The target is a DUF4296 domain-containing protein from Lewinellaceae.

Target sequence: MRARLATVSMTLLLLGCAEMNPGPPPVDTARFGRVIGDLQLAEALVAEVPVLVRDSMQAVYYDSVLADHGFTRREFDSIMWIIRQEPAWIDSVYTRAGEIVSREMIER

Starting minibinder: SLSAEELEAIKEEVKDVFESNDDQEEILRESYRIFKDNDVPVEDAKEILREVLREVGPEAQELVDFLDLLVELASNPRMRRIIDIQFP

Predicted starting complex, target first:
């Protein structure tokens, strides 16, 4: 009897986990991953600027990258708020960003 | 490739930016623009920067070091795009 109860409990836990699939994010993951990849590279560049210049460049780099991709800050922040509601969506977008950054660091 | 006369003219232009400006950001932006607009090869840009540091003095060290990094990174197409977004 105890072995059967333990088996049923283990099975029920596995079934519960299998039913938690949020589907793909409601955004173009490739496009959004490219923007995030560019933001990461720009932030890394700004971190290297001389101290006296860093604050002014830190203030503008976010908007500069977004504008290059055709986003206003409001649009991008709204999309980011949506994907932050689901960890799987965050993971999908950031995985794509990491893939793009790694691929783009290939020499000539 | 750029002639010796062209390189000397570019060096004097960069030196003038360092000597006529108090603002580090303006010096950085204008100096990078000069290298970009003249399509200066990386090795020539690094030599020009060494000469500017020698002629302007040690107060230029931090900006020269950063410009040296920028011209090196700009040889990578993705990094060049990121740099050009920040230094239009």
């Amino acid at each position: 009897m105890r072995a059967r109860l333990a088996t049923v409990s283990m099975t029920l836990l596995l079934l519960g986990c299998a039913e938690m699939n949020p589907g793909p994010p409601p955004v173009d993951t490739a496009r959004f991953g490219r923007v995030i990849g560019d933001l990461q590279l720009a932030e890394a560049l700004v971190a290297e600027v001389p101290v006296l210049v860093r604050d002014s460049m830190q203030a503008v780099y976010y908007d500069s990258v977004l504008a290059d991709h055709g986003f206003t800050r409001r649009e991008f922040d709204s999309i980011m708020w949506i994907i932050r509601q689901e960890p799987a969506w965050i993971d999908s977008v950031y995985t794509r960003a990491g893939e793009i950054v790694s691929r783009e660091m290939i020499e000539r | 490739s750029l002639s010796a006369e062209e390189l000397e003219a570019i060096k004097e232009e960069v030196k003038d930016v360092f000597e006529s400006n108090d603002d580090q950001e303006e010096i950085l932006r204008e100096s990078y623009r000069i290298f970009k607009d003249n399509d200066v090869p990386v090795e020539d840009a690094k030599e020009i920067l060494r000469e500017v540091l020698r002629e302007v003095g040690p107060e230029a060290q931090e900006l020269v070091d950063f410009l040296d990094l920028l011209v090196e990174l700009a040889s990578n197409p993705r990094m060049r795009r990121i740099i050009d977004i920040q230094f239009p």

All structures and binding effects described here are computed predictions, not experimental findings.

## Round 1: E62K, F66L, L69F

Together, E62K, F66L and L69F leave the design a weaker predicted binder. In the binder's fourth helix, E62 originally touches target P50, F66 lies against target E48, V49 and P50, and L69 meets target E48. The variant cannot be placed reliably on the target, and no single change can be blamed. The starting design remains the reference, the best design so far, on which each round builds.

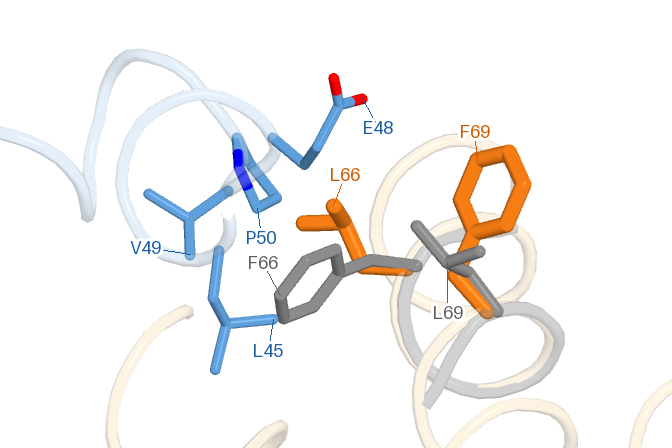
F66L and L69F overlaid on the earlier pose near target E48, V49 and P50, with old side chains in gray, new ones in orange and target residues in blue. In every panel, a dashed line is a polar contact in that particular model; only those that persist from model to model count as bonds in the text.

## Round 2: Q24P

With Q24P, the modelled association with the target seems to improve greatly. Both glutamine and proline rest against target L52 from the binder's second helix, so the contacts alone don't explain the gain. Proline's compact, nonpolar ring may suit the leucine while stiffening the local backbone. This design becomes the reference.

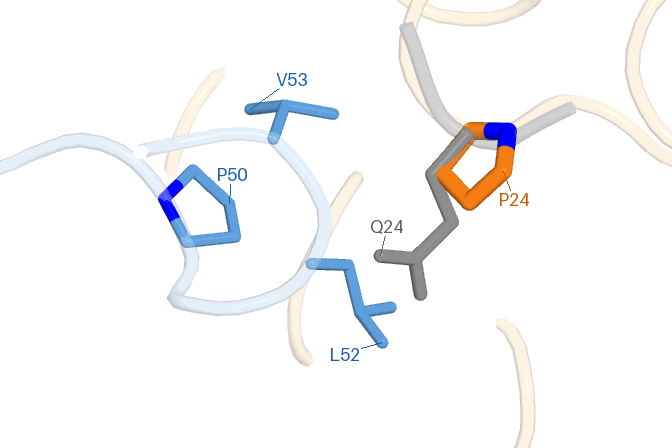
Q24P beside target P50, L52 and V53.

## Round 3: P24R, N76Y, M79K

From what the model says, combining P24R, N76Y and M79K likely diminishes binding sharply. In the reference, P24 touches target L52, N76 hydrogen-bonds to the backbone of target E104, and M79 meets target L41. The variant has no dependable bound arrangement, perhaps because it brings charges to nonpolar leucines. The changes are dropped.

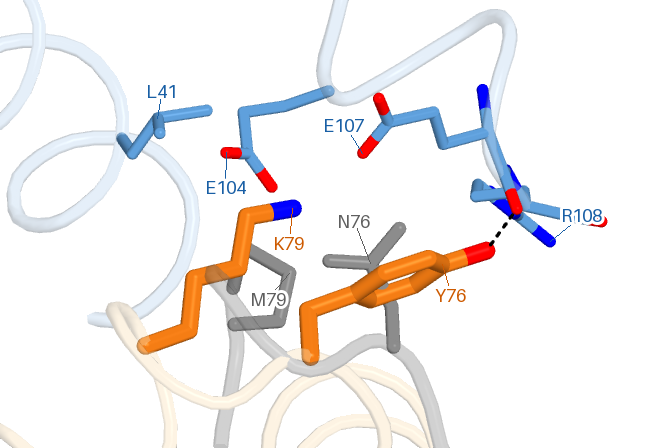
N76Y and M79K with target L41, E104, E107 and R108.

## Round 4: L63P, L69A, R81A

L63P, L69A and R81A make for a much weaker predicted binder, and none is kept. Beforehand, binder L63 touches target P50, L69 meets target E48, and R81 forms a salt bridge with target D68. Afterward, the binder's placement is uncertain. Proline could distort the fourth helix and the alanines remove contacting atoms, but these effects can't be separated.

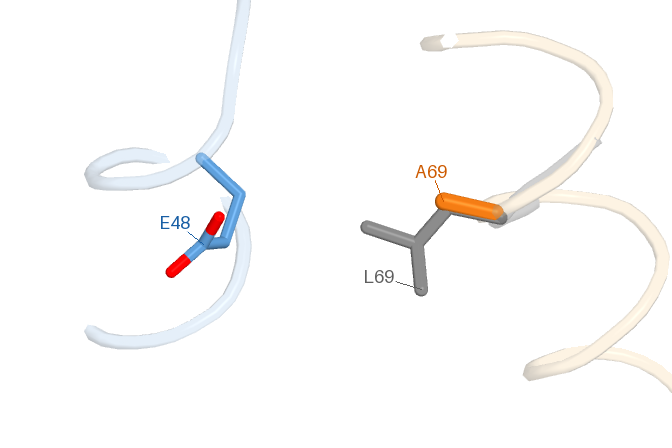
L69A overlaid on the earlier pose beside target E48.

## Round 5: R78H

With R78H, the predicted association seems to hold. Arginine, in the binder's fifth helix, forms salt bridges with target D38 and E104. Histidine hydrogen-bonds to the same acids and still leans on E104, suggesting that a full positive charge is dispensable here. The reference keeps R78.

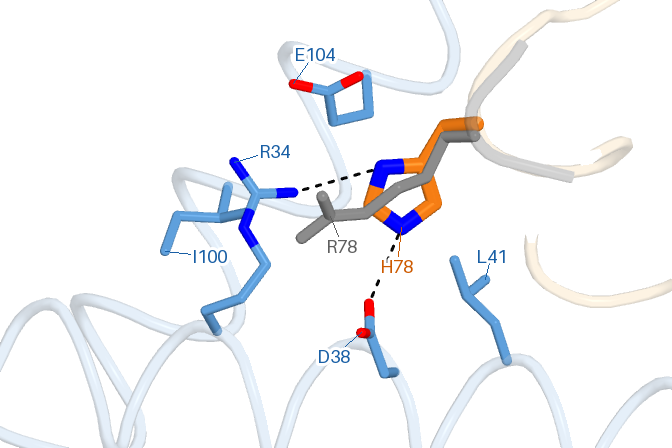
R78H among target D38, L41 and E104.

## Round 6: L63F, N76H, I83F

The model suggests that L63F, N76H and I83F together diminish binding greatly. In the reference, L63 sits against target P50, N76 bonds to the backbone of target E104, and I83 only grazes target L45. The larger rings may not fit, though without a trustworthy pose that is a guess. The reference stands.

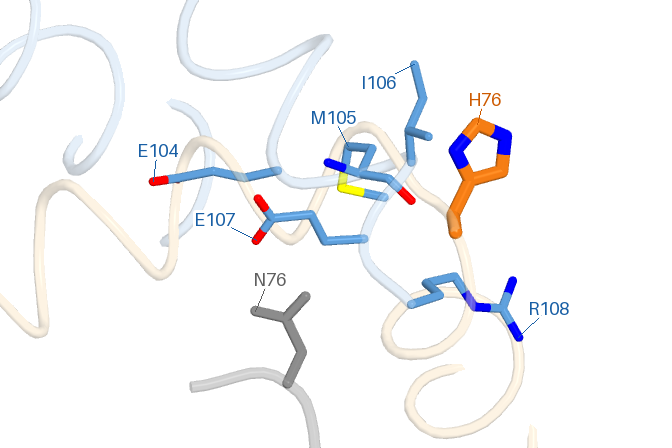
N76H overlaid on the earlier pose near target E104, M105 and R108.

## Round 7: R81D

R81D leaves the design a weaker binder in the prediction. The salt bridge to target D68 disappears, and the aspartate merely brushes target R34. Binder I85 gains contact with target V65, but E25 loses target V53 and N76 loses its bond to the backbone of target E104. An acid probably sits poorly so near D68. R81 stays.

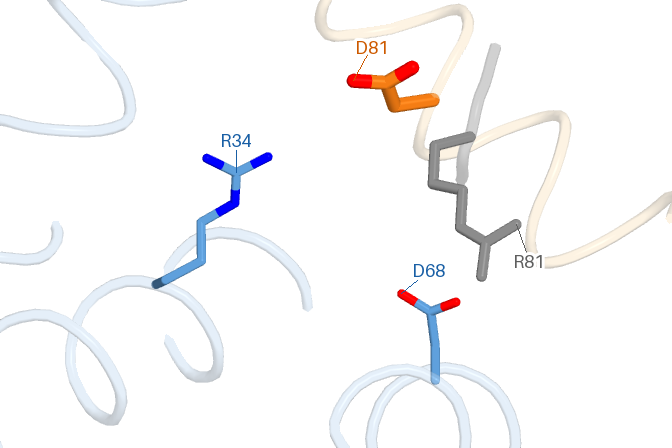
R81D with target R34 and D68.

## Round 8: E62W

With E62W, the computed association seems to deteriorate. Glutamate touches target P50, while tryptophan also reaches L52 and V53. Meanwhile, binder P24, E25 and F66 lose their respective contacts with target L52, V53 and L45. The bulky ring appears to win its place by displacing its neighbors, and it is not carried forward.

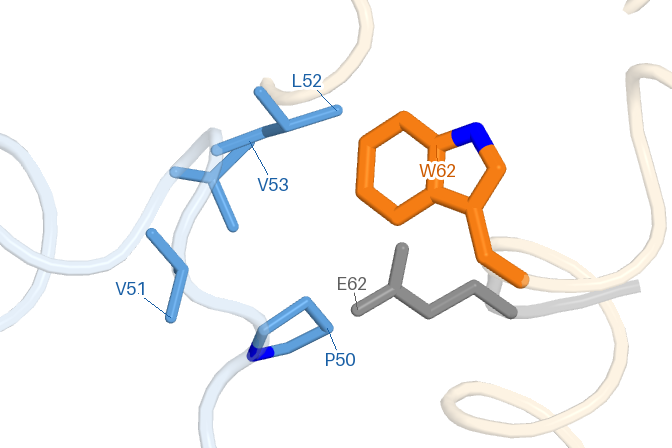
E62W against target P50, V51, L52 and V53.

## Round 9: L63R

According to the model, L63R likely diminishes binding severely. Leucine offers a nonpolar surface to target P50, and with arginine no convincing complex emerges. This lone change suggests that a long, charged side chain is poorly tolerated beside that proline. The reference retains L63.

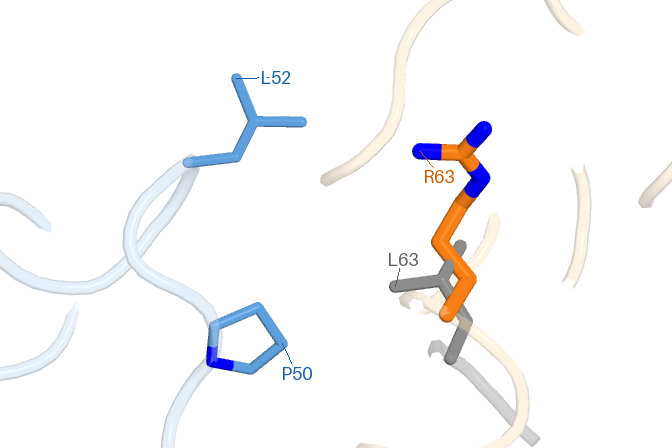
L63R near target P50 and L52.

## Round 10: I85K

I85K leaves a far weaker predicted binder and is discarded. From the binder's fifth helix, isoleucine nestles against target S64 and D68. Lysine could in principle pair with that aspartate, yet the variant finds no reliable pose. The site probably depends on the snug fit of a branched, nonpolar side chain.

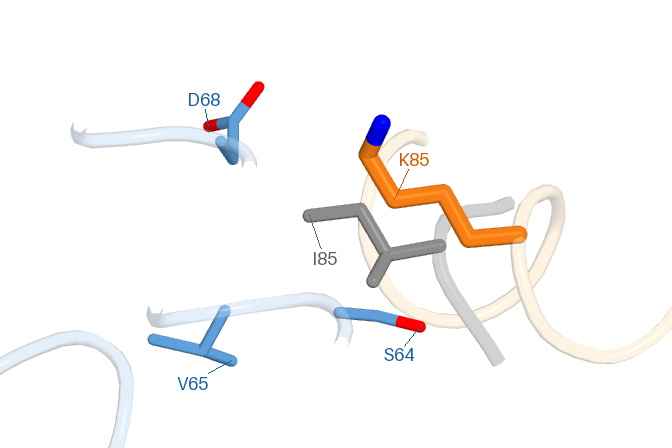
I85K beside target S64, V65 and D68.

## Round 11: E62K, L63K, R81S

With E62K, L63K and R81S, the modelled association seems to deteriorate badly. Binder E62 and L63 normally touch target P50, and R81 pairs with target D68. The new contacts can't be read with confidence. The result echoes the single changes at 63 and 81, although each change's share is unknown. The reference is unchanged.

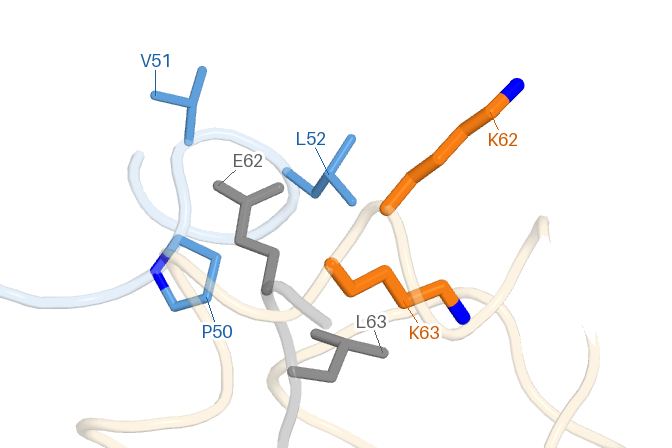
E62K and L63K overlaid on the earlier pose near target P50, V51 and L52.

## Round 12: E62G, R81N, F87L

From what the model says, E62G, R81N and F87L likely diminish binding by a wide margin. The original binder residues contact target P50, D68 and M57, respectively, while the variant has no well-defined placement. Glycine may loosen the fourth helix, asparagine cannot form a salt bridge, and leucine offers less surface than phenylalanine. Any of these could contribute, and all are dropped.

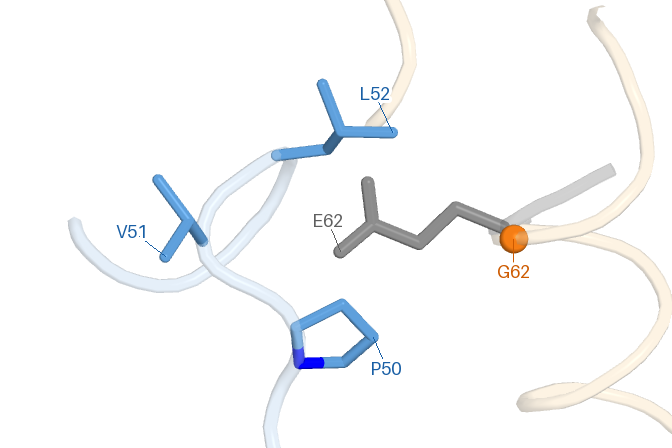
E62G overlaid on the earlier pose beside target P50, V51 and L52.

## Round 13: P24M

P24M leaves the design a weaker predicted binder. Methionine touches target L52 just as proline does, so the contacts offer no explanation. Since both polar glutamine and nonpolar methionine trail proline, its shape or rigidity probably matters more than greasiness alone. P24 stays.

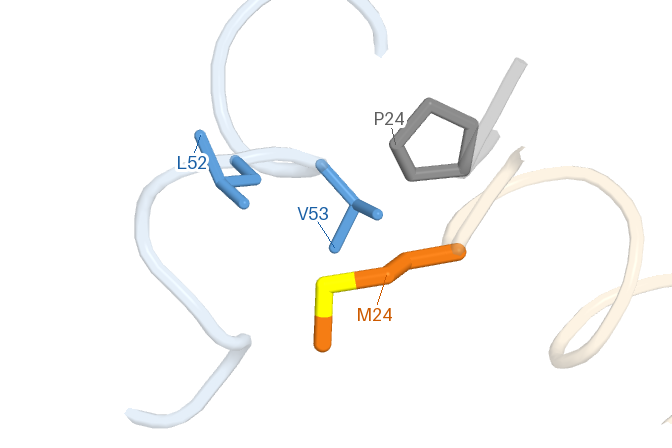
P24M next to target L52 and V53.

## Round 14: R78S

With R78S, the association seems to hold in the model. Serine gives up the salt bridges to target D38 and E104 but still touches E104 and hydrogen-bonds to it. Binder E25, E62 and N76 also lose their respective contacts with target V53, P50 and the E104 backbone, at no clear cost. Arginine's charge again looks inessential, but with no gain the reference stands.

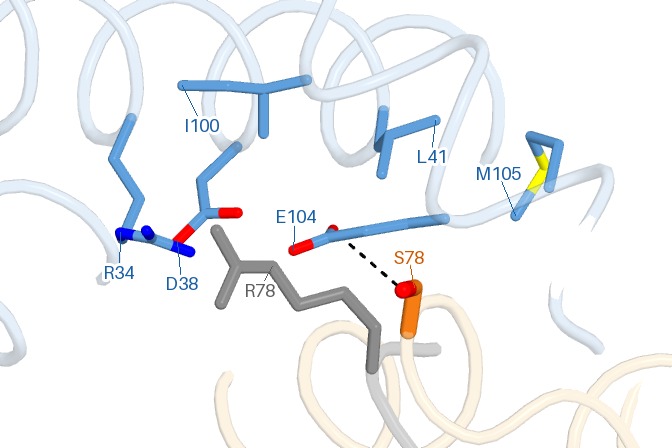
R78S among target D38, L41 and E104.

## Round 15: R78Y

The model indicates that R78Y likely enhances binding substantially. In place of arginine's salt bridges, tyrosine hydrogen-bonds to target D38 and lies against L41, V101, E104 and M105. Nearby, binder N76 shifts its backbone hydrogen bond from target E104 to M105, R81 adds a salt bridge to target D38, and I85 picks up target V65, while Q86 loses target M57.

Tyrosine seems to preserve a polar link, as histidine and serine do, while also covering nonpolar surface that they miss. This design becomes the reference.

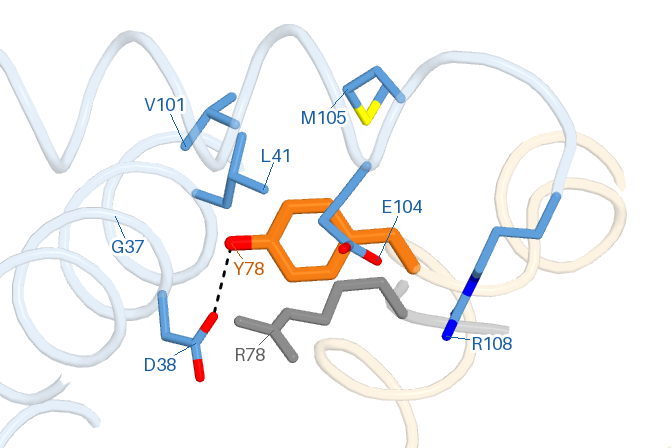
R78Y with target D38, L41, V101, E104 and M105.

## Round 16: E13K, E25Y, Q86L

E13K, E25Y and Q86L leave the design a stronger predicted binder. Binder position 13, in the first helix, makes no lasting target contact either way. At 25, tyrosine trades a hydrogen bond with target S56 for contact with target M57. Where Q86 touches only target Y61, leucine also reaches A42, L45 and M57, and binder P24 now meets target V53 as well.

Better coverage of nonpolar surface is a plausible reason, though no change is tested alone. All three are kept.

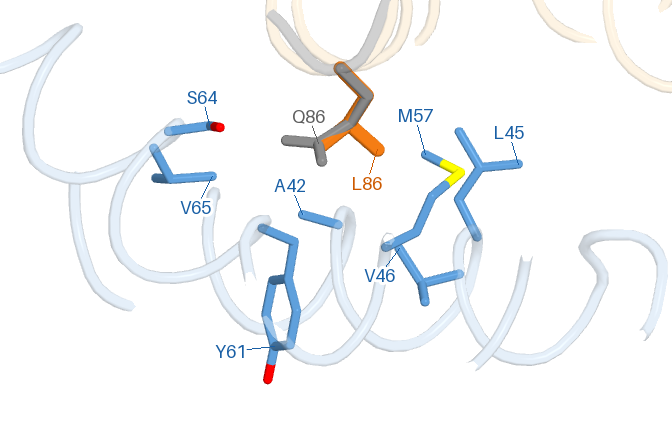
Q86L among target A42, L45, M57 and Y61.

## The resulting design

The best design overall comes from round 16. It carries E13K, Q24P, E25Y, R78Y and Q86L, and is predicted to bind far better than the starting minibinder.

Final sequence: SLSAEELEAIKEKVKDVFESNDDPYEILRESYRIFKDNDVPVEDAKEILREVLREVGPEAQELVDFLDLLVELASNPYMRRIIDILFP

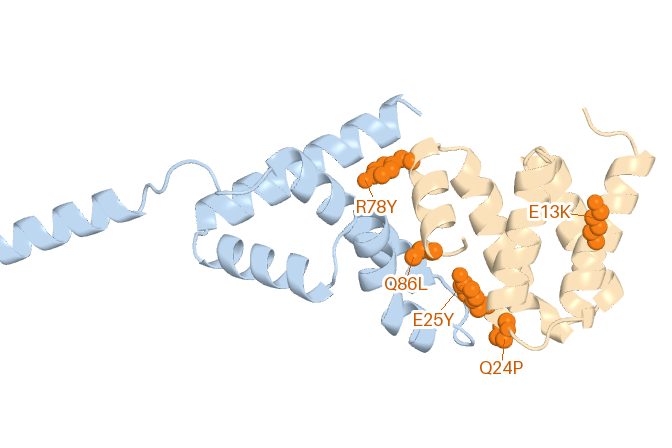
The final complex, with the target in pale blue, the binder in pale orange and side chains that differ from the start as orange spheres.

## What this target wants

The predictions favor a largely nonpolar interface with well-placed polar links. At the target loop spanning V49 to V53, they prefer rigid proline at binder position 24 and leucine at 63, with F66 lying alongside.

Against the target's helices, the binder's fifth helix carries the interface. The predictions favor an aromatic ring that can hydrogen-bond at 78, specifically tyrosine, a positive side chain at 81 for target D38 and D68, and a nonpolar one at 85. Binder M79, I82 and F87 extend the nonpolar face, while Y25 and L86 near target M57 are favored only as part of a group.

The changes to avoid, by these predictions, are positive charge at binder 63 or 85, an acid at 81, and tryptophan's bulk at 62, where a side chain that touches more of the target appears to cost its neighbors their own contacts.